# Redesigning a minibinder for a CheW-like protein

The target was a CheW-like domain-containing protein from Spirochaetota.

Target sequence: MAEAISGRYLTFVLADELFAVPVGRVEVVLEMQRVTRVPNALPFIRGVTNHRGSVIPVVDPLLRLEGVPVDLEADPAIIVLQLDFSGEALSIGMLADGVREVMDLEQSMIEAPPRLGGRMDSRFIQGIGKTPGGFVVILDLDAAFAATSDGVAS

Starting binder: QELSKSELREIFLLLFATEDFFEEVEDAIDEGESEEAIRRKFREFLEENREEFIEAFAEDDRALRLFRLLLQNPDEFADFLLEYIRRRARRQ

Predicted structure:
């Protein structure tokens, strides 16, 4: 199980909470654009979209973490991310209610996910960043979106 | 070969969204089914879902084009998918 490490993070909002992903995984942030439904989609996939002439899946982190879909009518952002699909680096689009700043997180600011009685699925949380402005939830992108059924390693 | 590496990767991502198909292929491999039987299951999956996919992609020229390329080259993509699943198993 990989823990979050110090570095630069892109921060963004889901349901009024602040989240982060390593900036090195971010290709670009897009304004909302058409998302085409895919039949029999995995629960966290809202469909596909076109990015620079290529089709990429659009994933919903709020749906994955809490079972509540991001509101597409509210014009969320699409953060284009590079993920590891069993050794293949492929792009996906991740929905966010809004994008915030890039933030440096030092290792001393990063803690393991708390043991929660909360609504978030901790399997997809890599750590918690403690900042002067509050907490930021660090997503485990590959665990959340690159595993097909369960991401078995053996 | 009719599909480029880029097209294979895009089709992979297009189908990655589908909940049940990857599990069926993995189960078939674990049960020792031949590659030919797996290709047949993939062709059956495409035929069973053909109209749904075409209707869903009707307003998305790129997705529809990729799906039509897949329909024209199902065994080539099945071979790509088999290689991916075997590579995934090696990542232990």
């Amino acid at each position: 199980m990989a823990e979050a490490i110090s570095g630069r993070y892109l921060t963004f909002v889901l349901a009024d909470e602040l989240f982060a992903v390593p900036v090195g995984r971010v290709e670009v942030v897009l304004e909302m654009q058409r998302v085409t439904r895919v039949p029999n989609a995995l629960p966290f996939i809202r469909g596909v979209t076109n990015h620079r002439g290529s089709v990429i899946p659009v994933v919903d982190p709020l749906l994955r973490l809490e079972g509540v879909p991001v509101d597409l009518e509210a014009d969320p952002a699409i953060i284009v991310l590079q993920l590891d699909f069993s050794g293949e680096a492929l792009s996906i689009g991740m929905l966010a209610d809004g994008v915030r700043e890039v933030m440096d997180l030092e290792q001393s600011m990063i803690e393991a996910p708390p043991r929660l009685g909360g609504r978030m699925d901790s399997r997809f949380i890599q750590g918690i960043g403690k900042t002067p402005g509050g907490f930021v939830v660090i997503l485990d992108l590959d665990a959340a979106f690159a595993a097909t059924s369960d991401g078995v390693a053996s | 070969q009719e599909l480029s590496k880029s097209e294979l990767r895009e089709i992979f991502l297009l189908l990655f969204a589908t909940e049940d198909f990857f599990e069926e292929v993995e189960d078939a491999i674990d049960e020792g089914e031949s590659e030919e039987a797996i290709r047949r299951k993939f062709r059956e999956f495409l035929e069973e879902n053909r109209e749904e996919f075409i209707e869903a992609f009707a307003e998305d020229d790129r997705a529809l084009r990729l799906f039509r390329l897949l329909l024209q080259n199902p065994d080539e993509f099945a071979d790509f998918l088999l290689e991916y699943i075997r590579r995934r198993a090696r990542r232990q």

All structures and changes in binding described here were computed predictions, not measurements.

## Helix 5, helix 1 and the contacts around target T36

Round 1 tried R87I/Q92S at the binder's C-terminal end. R87, on helix 5, formed a salt bridge with target E88, while Q92 had no stable partner. The predicted consequence for complex formation was a loss, so the starting binder remained the reference, the best design so far. Neither new residue engaged the target, and binder R91 lost its salt bridge to target D84. Giving up charge pairing along this acidic stretch was the likely cost.

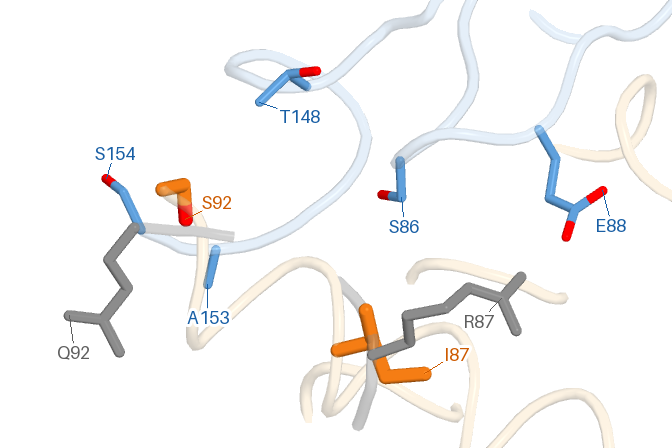
R87I/Q92S near target S86, E88 and T148, with old side chains in gray, new ones in orange and target residues in blue. The close-ups each come from a single predicted structure, whose polar contacts are dashed; a bond that most other predictions lack is treated as absent in the text.

Round 2 introduced F16M/D60N. F16, on helix 1, lay against target I45, F85 and T148, and loop residue D60 hydrogen-bonded to target T36. Relative to the reference, predicted binding improved, and both mutations were carried forward. M16 touched only target F85, while N60 kept the bond to target T36 and added one to target N50. An amide can donate hydrogen bonds as well as accept them, which may have suited this polar spot, though neither mutation was tested alone.

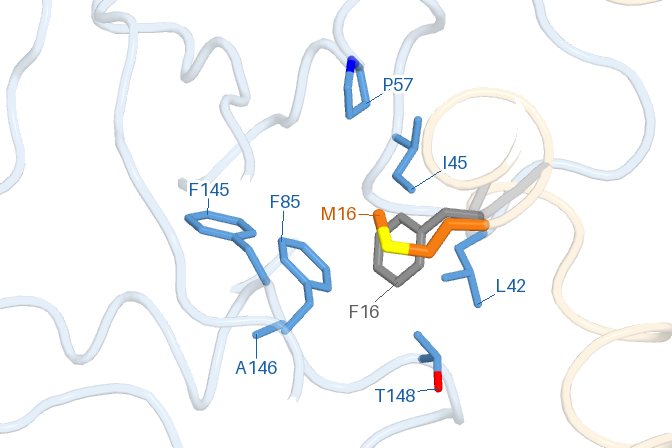
F16M among target I45, P57, F85 and T148.

Round 3 made A56L/R88A. A56, on helix 3, rested on target P39, while R88 touched target S86 and hydrogen-bonded to target T148. With these mutations in place, the binder was predicted to fall far short of the reference. L56 spread across target R37, V38 and P39, but A88 hardly reached the target. Leucine may have crowded the loop, or alanine may have left helix 5 poorly supported.

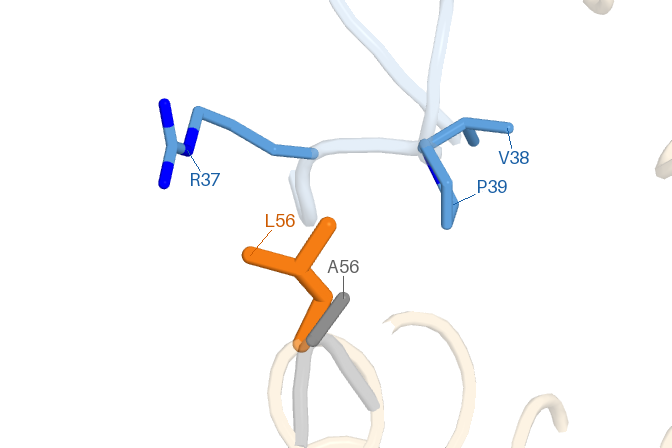
A56L beside target R37, V38 and P39.

## Helix 1 and the target's P39 loop

Round 4 tested K5R/E44R. K5, on helix 1, only grazed target E88, and E44, on helix 3, made no lasting contact. In predicted standing, the variant roughly matched the reference and was not kept. Neither arginine found a steady partner, suggesting that these charges sat too far out to matter.

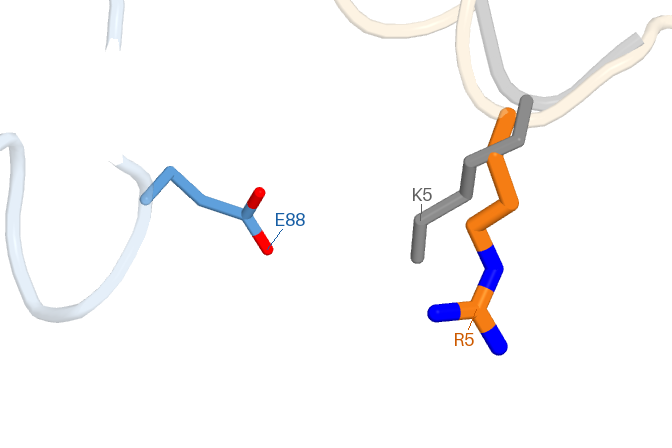
K5R with target E88.

Round 5 combined F12I/R88H. F12, on helix 1, lay against target F85 and L90, and R88 contacted target S86 and T148. Were the binder to take on this pair, the prediction was weaker binding. I12 lost steady contact, while H88 hydrogen-bonded to the backbone of target S86 but let go of target T148. The shorter, branched isoleucine probably could not reach the hydrophobic patch that the ring had covered.

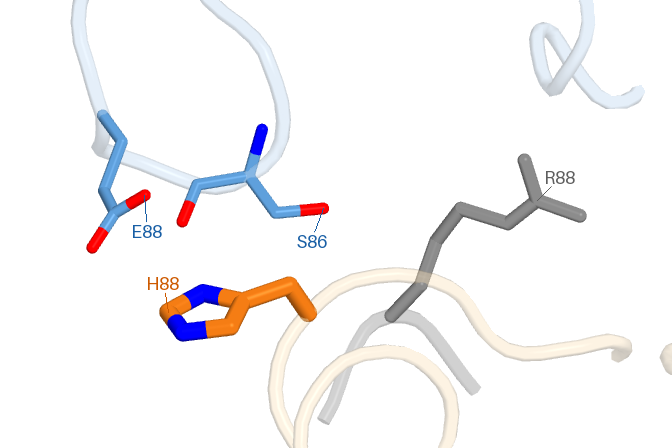
R88H near target S86 and E88, with the old binder laid onto the new pose.

Round 6 tried F12M/E52H, replacing the same ring along with a helix 3 glutamate that touched target P39. As long as these were included, the binder was expected to underperform the reference. H52 still touched target P39, but M12 only brushed target L90. Together with round 5, this hinted that position 12 needed an aromatic ring's size and shape, although both rounds carried another mutation.

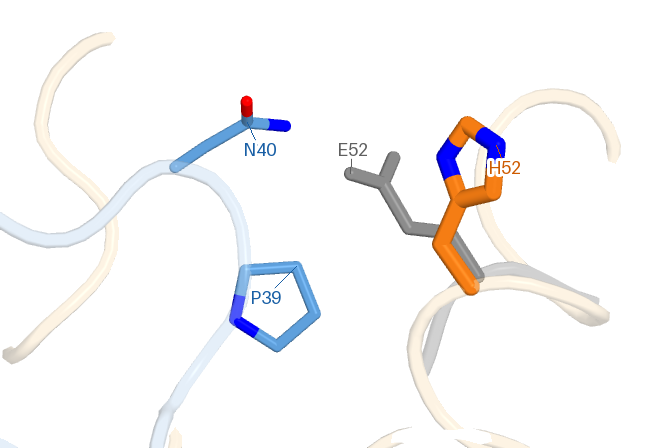
E52H beside target P39 and N40.

Round 7 placed A17G/T18Q in the loop after helix 1. A17 touched target V38, A41 and I45 and shared a backbone hydrogen bond with target L42, while T18 skimmed target V38, P39 and N40. The modelled effect on complex formation was a large gain, and this variant became the reference. G17 gave up alanine's packing but kept the backbone bond, and Q18 hydrogen-bonded to the backbone of target P39. Glycine's flexibility may have let the loop settle while the longer glutamine reached its partner, but their contributions could not be separated.

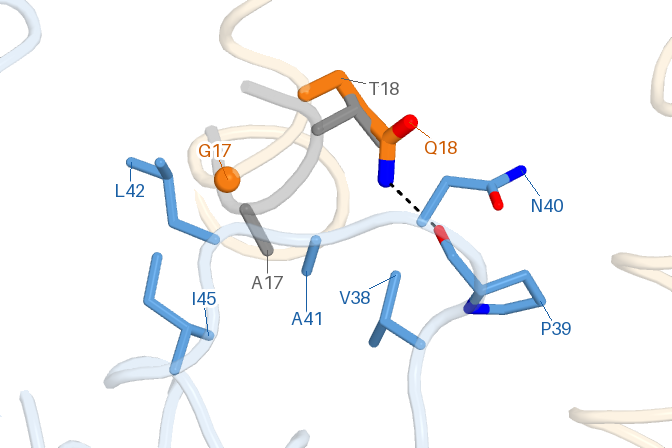
A17G/T18Q against target V38 through L42 and I45.

Round 8 made L13F/E19D. L13, on helix 1, sat against target P57 and L90, and E19, on helix 2, leaned on target L42. Predicted binding deteriorated relative to the new reference. F13 kept the same partners, but D19 scarcely reached target L42, and G17 lost its backbone bond to that residue. Binder F12 and M16 also came away from target L90 and F85, respectively. The larger ring may have wedged its neighbours off the surface, or the shorter aspartate may have loosened the loop.

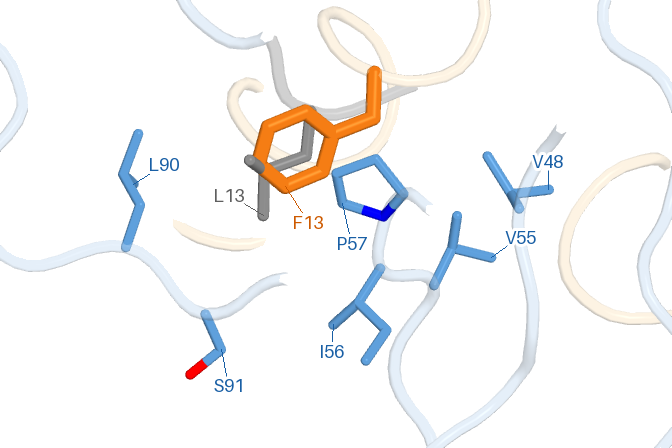
L13F among target V48, V55, P57 and L90.

## The target's C-terminal end and the surface around its T36 and N50

Round 9 tested E23R/R88F. E23, on helix 2, had no steady partner, and R88 now rested on target T148. With both mutations in place, the binder was predicted to perform about like the reference, which was retained. R23 hovered near target S149, D150 and G151, and F88 lay against target A147. Position 88 therefore seemed not to require a charge, and a large side chain may have been enough.

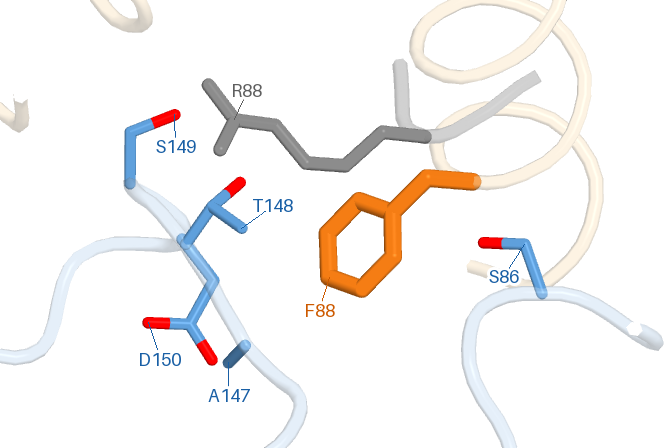
R88F near target S86, A147 and T148.

Round 10 introduced F57L/R62N. F57, on helix 3, touched target V38. R62, on helix 4, hydrogen-bonded to the backbone of target G53 and lay along target S54 and V55. The pair stood about level with the reference in the prediction and was set aside. L57 made only glancing contact, but binder F53 picked up target V38, and N62 met target N50. These replacement contacts may have offset the losses.

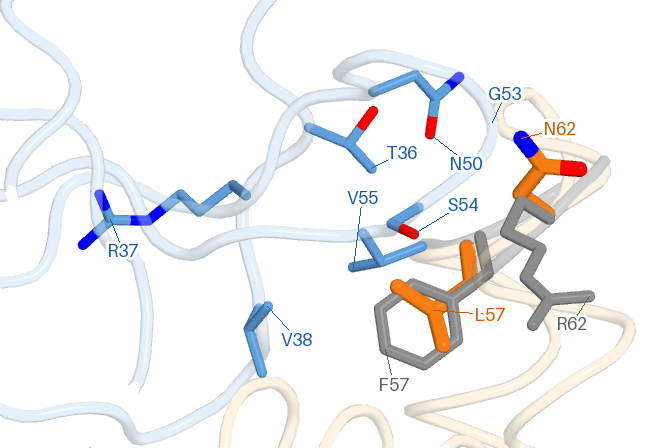
F57L/R62N with target V38, N50, G53 and V55.

Round 11 tried N60T/R87Y. N60 hydrogen-bonded to target T36 and N50, and R87 to the backbone of target S86. Were the binder to adopt these, the expected result would be a large loss of binding. T60 held target T36 but not N50, Y87 touched target S86 without the hydrogen bond, and binder R62 lost its bond to target G53. Rounds 1 and 2 had also pointed to polar contacts at these positions, so either mutation could have been responsible.

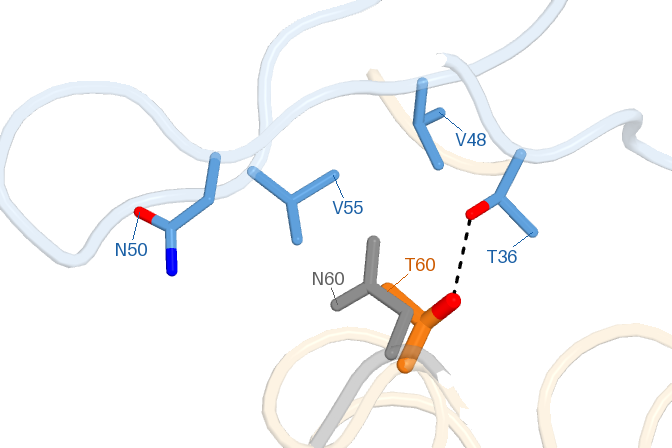
N60T with target T36, V48, N50 and V55.

Round 12 made F57Y/E59D. F57 contacted target V38, and loop residue E59 formed a salt bridge with target R34. As long as it carried this pair, the binder was predicted to trail the reference. Y57 shifted to target T36 and P39, and D59 lost the salt bridge. Aspartate kept the charge but, being one carbon shorter, probably lacked the reach. The ring's shift may also have contributed.

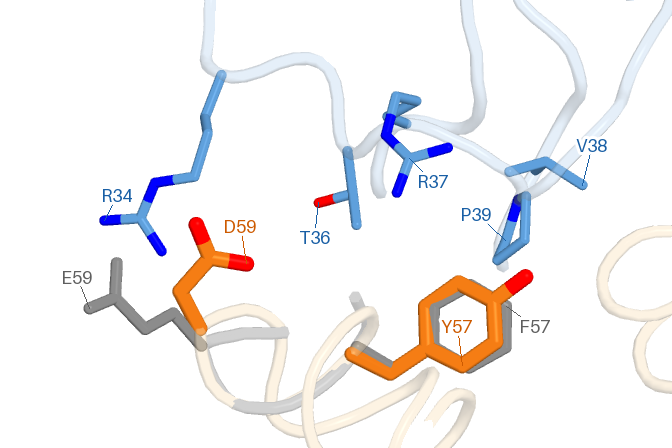
F57Y/E59D near target R34, T36, V38 and P39.

## The target's V48 and V55 strands and the adjoining loop

Round 13 tested L14H/F53L. L14, on helix 1, covered target V48, and F53, on helix 3, rested on target P39. The computed consequence for complex formation was a large loss. The variant could not be placed reliably on the target, so its contacts offered no explanation. A polar histidine on a hydrophobic patch, or a smaller side chain supporting the binder's fold less well, were plausible causes.

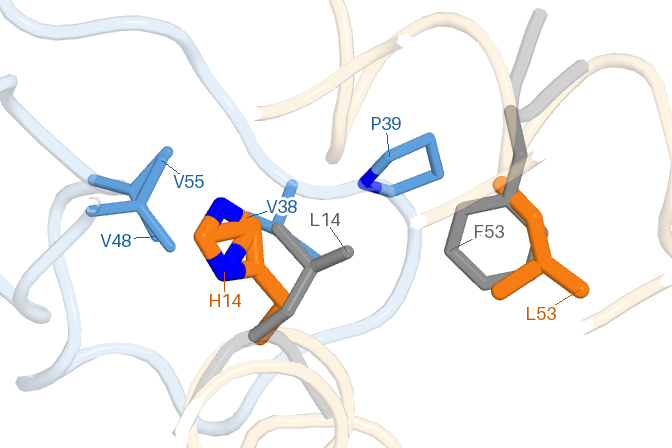
L14H/F53L near target P39 and V48, with the variant laid onto the earlier design's pose.

Round 14 combined E10Q/E19P. E10, on helix 1, touched target S54 and V55 and hydrogen-bonded to the latter's backbone, while E19 leaned on target L42. Against the reference, predicted binding worsened. Q10 touched only target S54, and P19 still met target L42. The lost hydrogen bond could have mattered, as could proline's rigid backbone beside the binder's G17 loop.

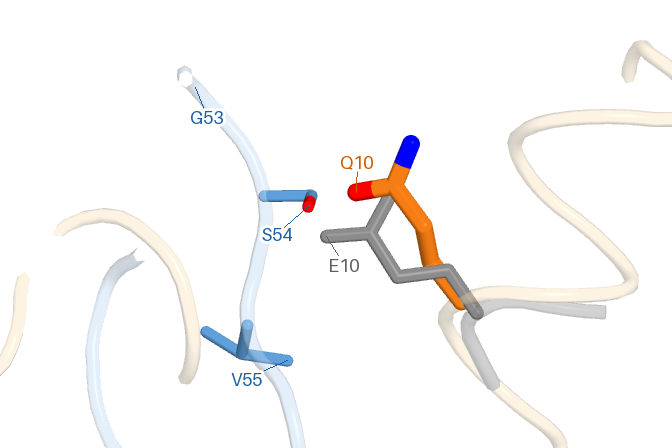
E10Q beside target G53, S54 and V55.

Round 15 tried E10Q/R62N, changing the residues that bonded to the backbones of target V55 and G53. With these in place, the binder about matched the reference in predicted binding, and neither was kept. Q10 hydrogen-bonded to target S54, N62 bonded to target N50 and the S54 backbone, and binder R65 took over the bond to target G53. This polar network seemed able to rearrange. That cast suspicion on proline in round 14, although N62 may instead have compensated for Q10 here.

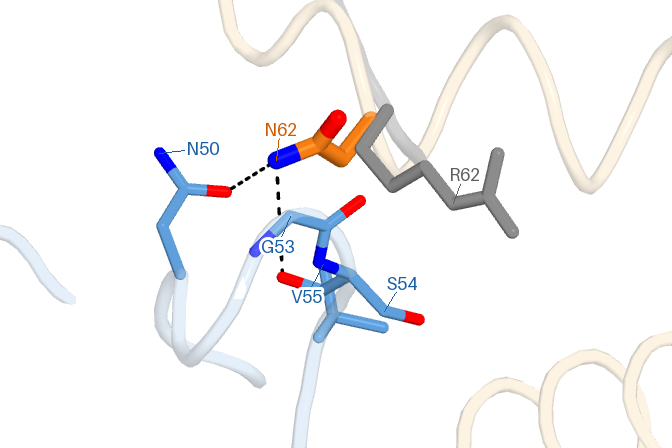
R62N with target N50, G53, S54 and V55.

## The whole interface

The best design came from round 7 and carried F16M/A17G/T18Q/D60N. It was predicted to bind far better than the start, with a confidently modelled interface.

Final binder: QELSKSELREIFLLLMGQEDFFEEVEDAIDEGESEEAIRRKFREFLEENREEFIEAFAENDRALRLFRLLLQNPDEFADFLLEYIRRRARRQ

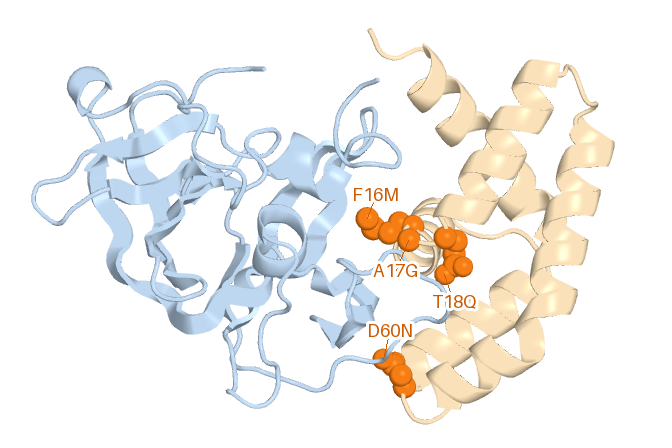
The final complex, with the target in pale blue, the binder in pale orange and side chains that differ from the start as orange spheres.

The predictions favored a hydrophobic face on helix 1, with an aromatic ring at 12, leucines at 13 and 14, and methionine at 16 covering target I45, V48, P57, F85 and L90. Beside it, they favored glycine at 17 and glutamine at 18, bonding to the backbone of target L42 and P39, with binder F53 and a small A56 resting on that proline.

Around this core, they favored polar side chains with the right reach: an amide at 60 for target T36 and N50, glutamate at 59 for target R34, and arginine at 87 near target S86 and E88. Binder positions 5, 23, 44 and 62 looked more forgiving. Since mutations always came in pairs, these preferences remained inferences, but the predictions argued against shortening side chains at 12, 19 or 59, adding bulk at 13 or 56, putting a polar residue at 14, or giving up the polar contacts at 60 and 87.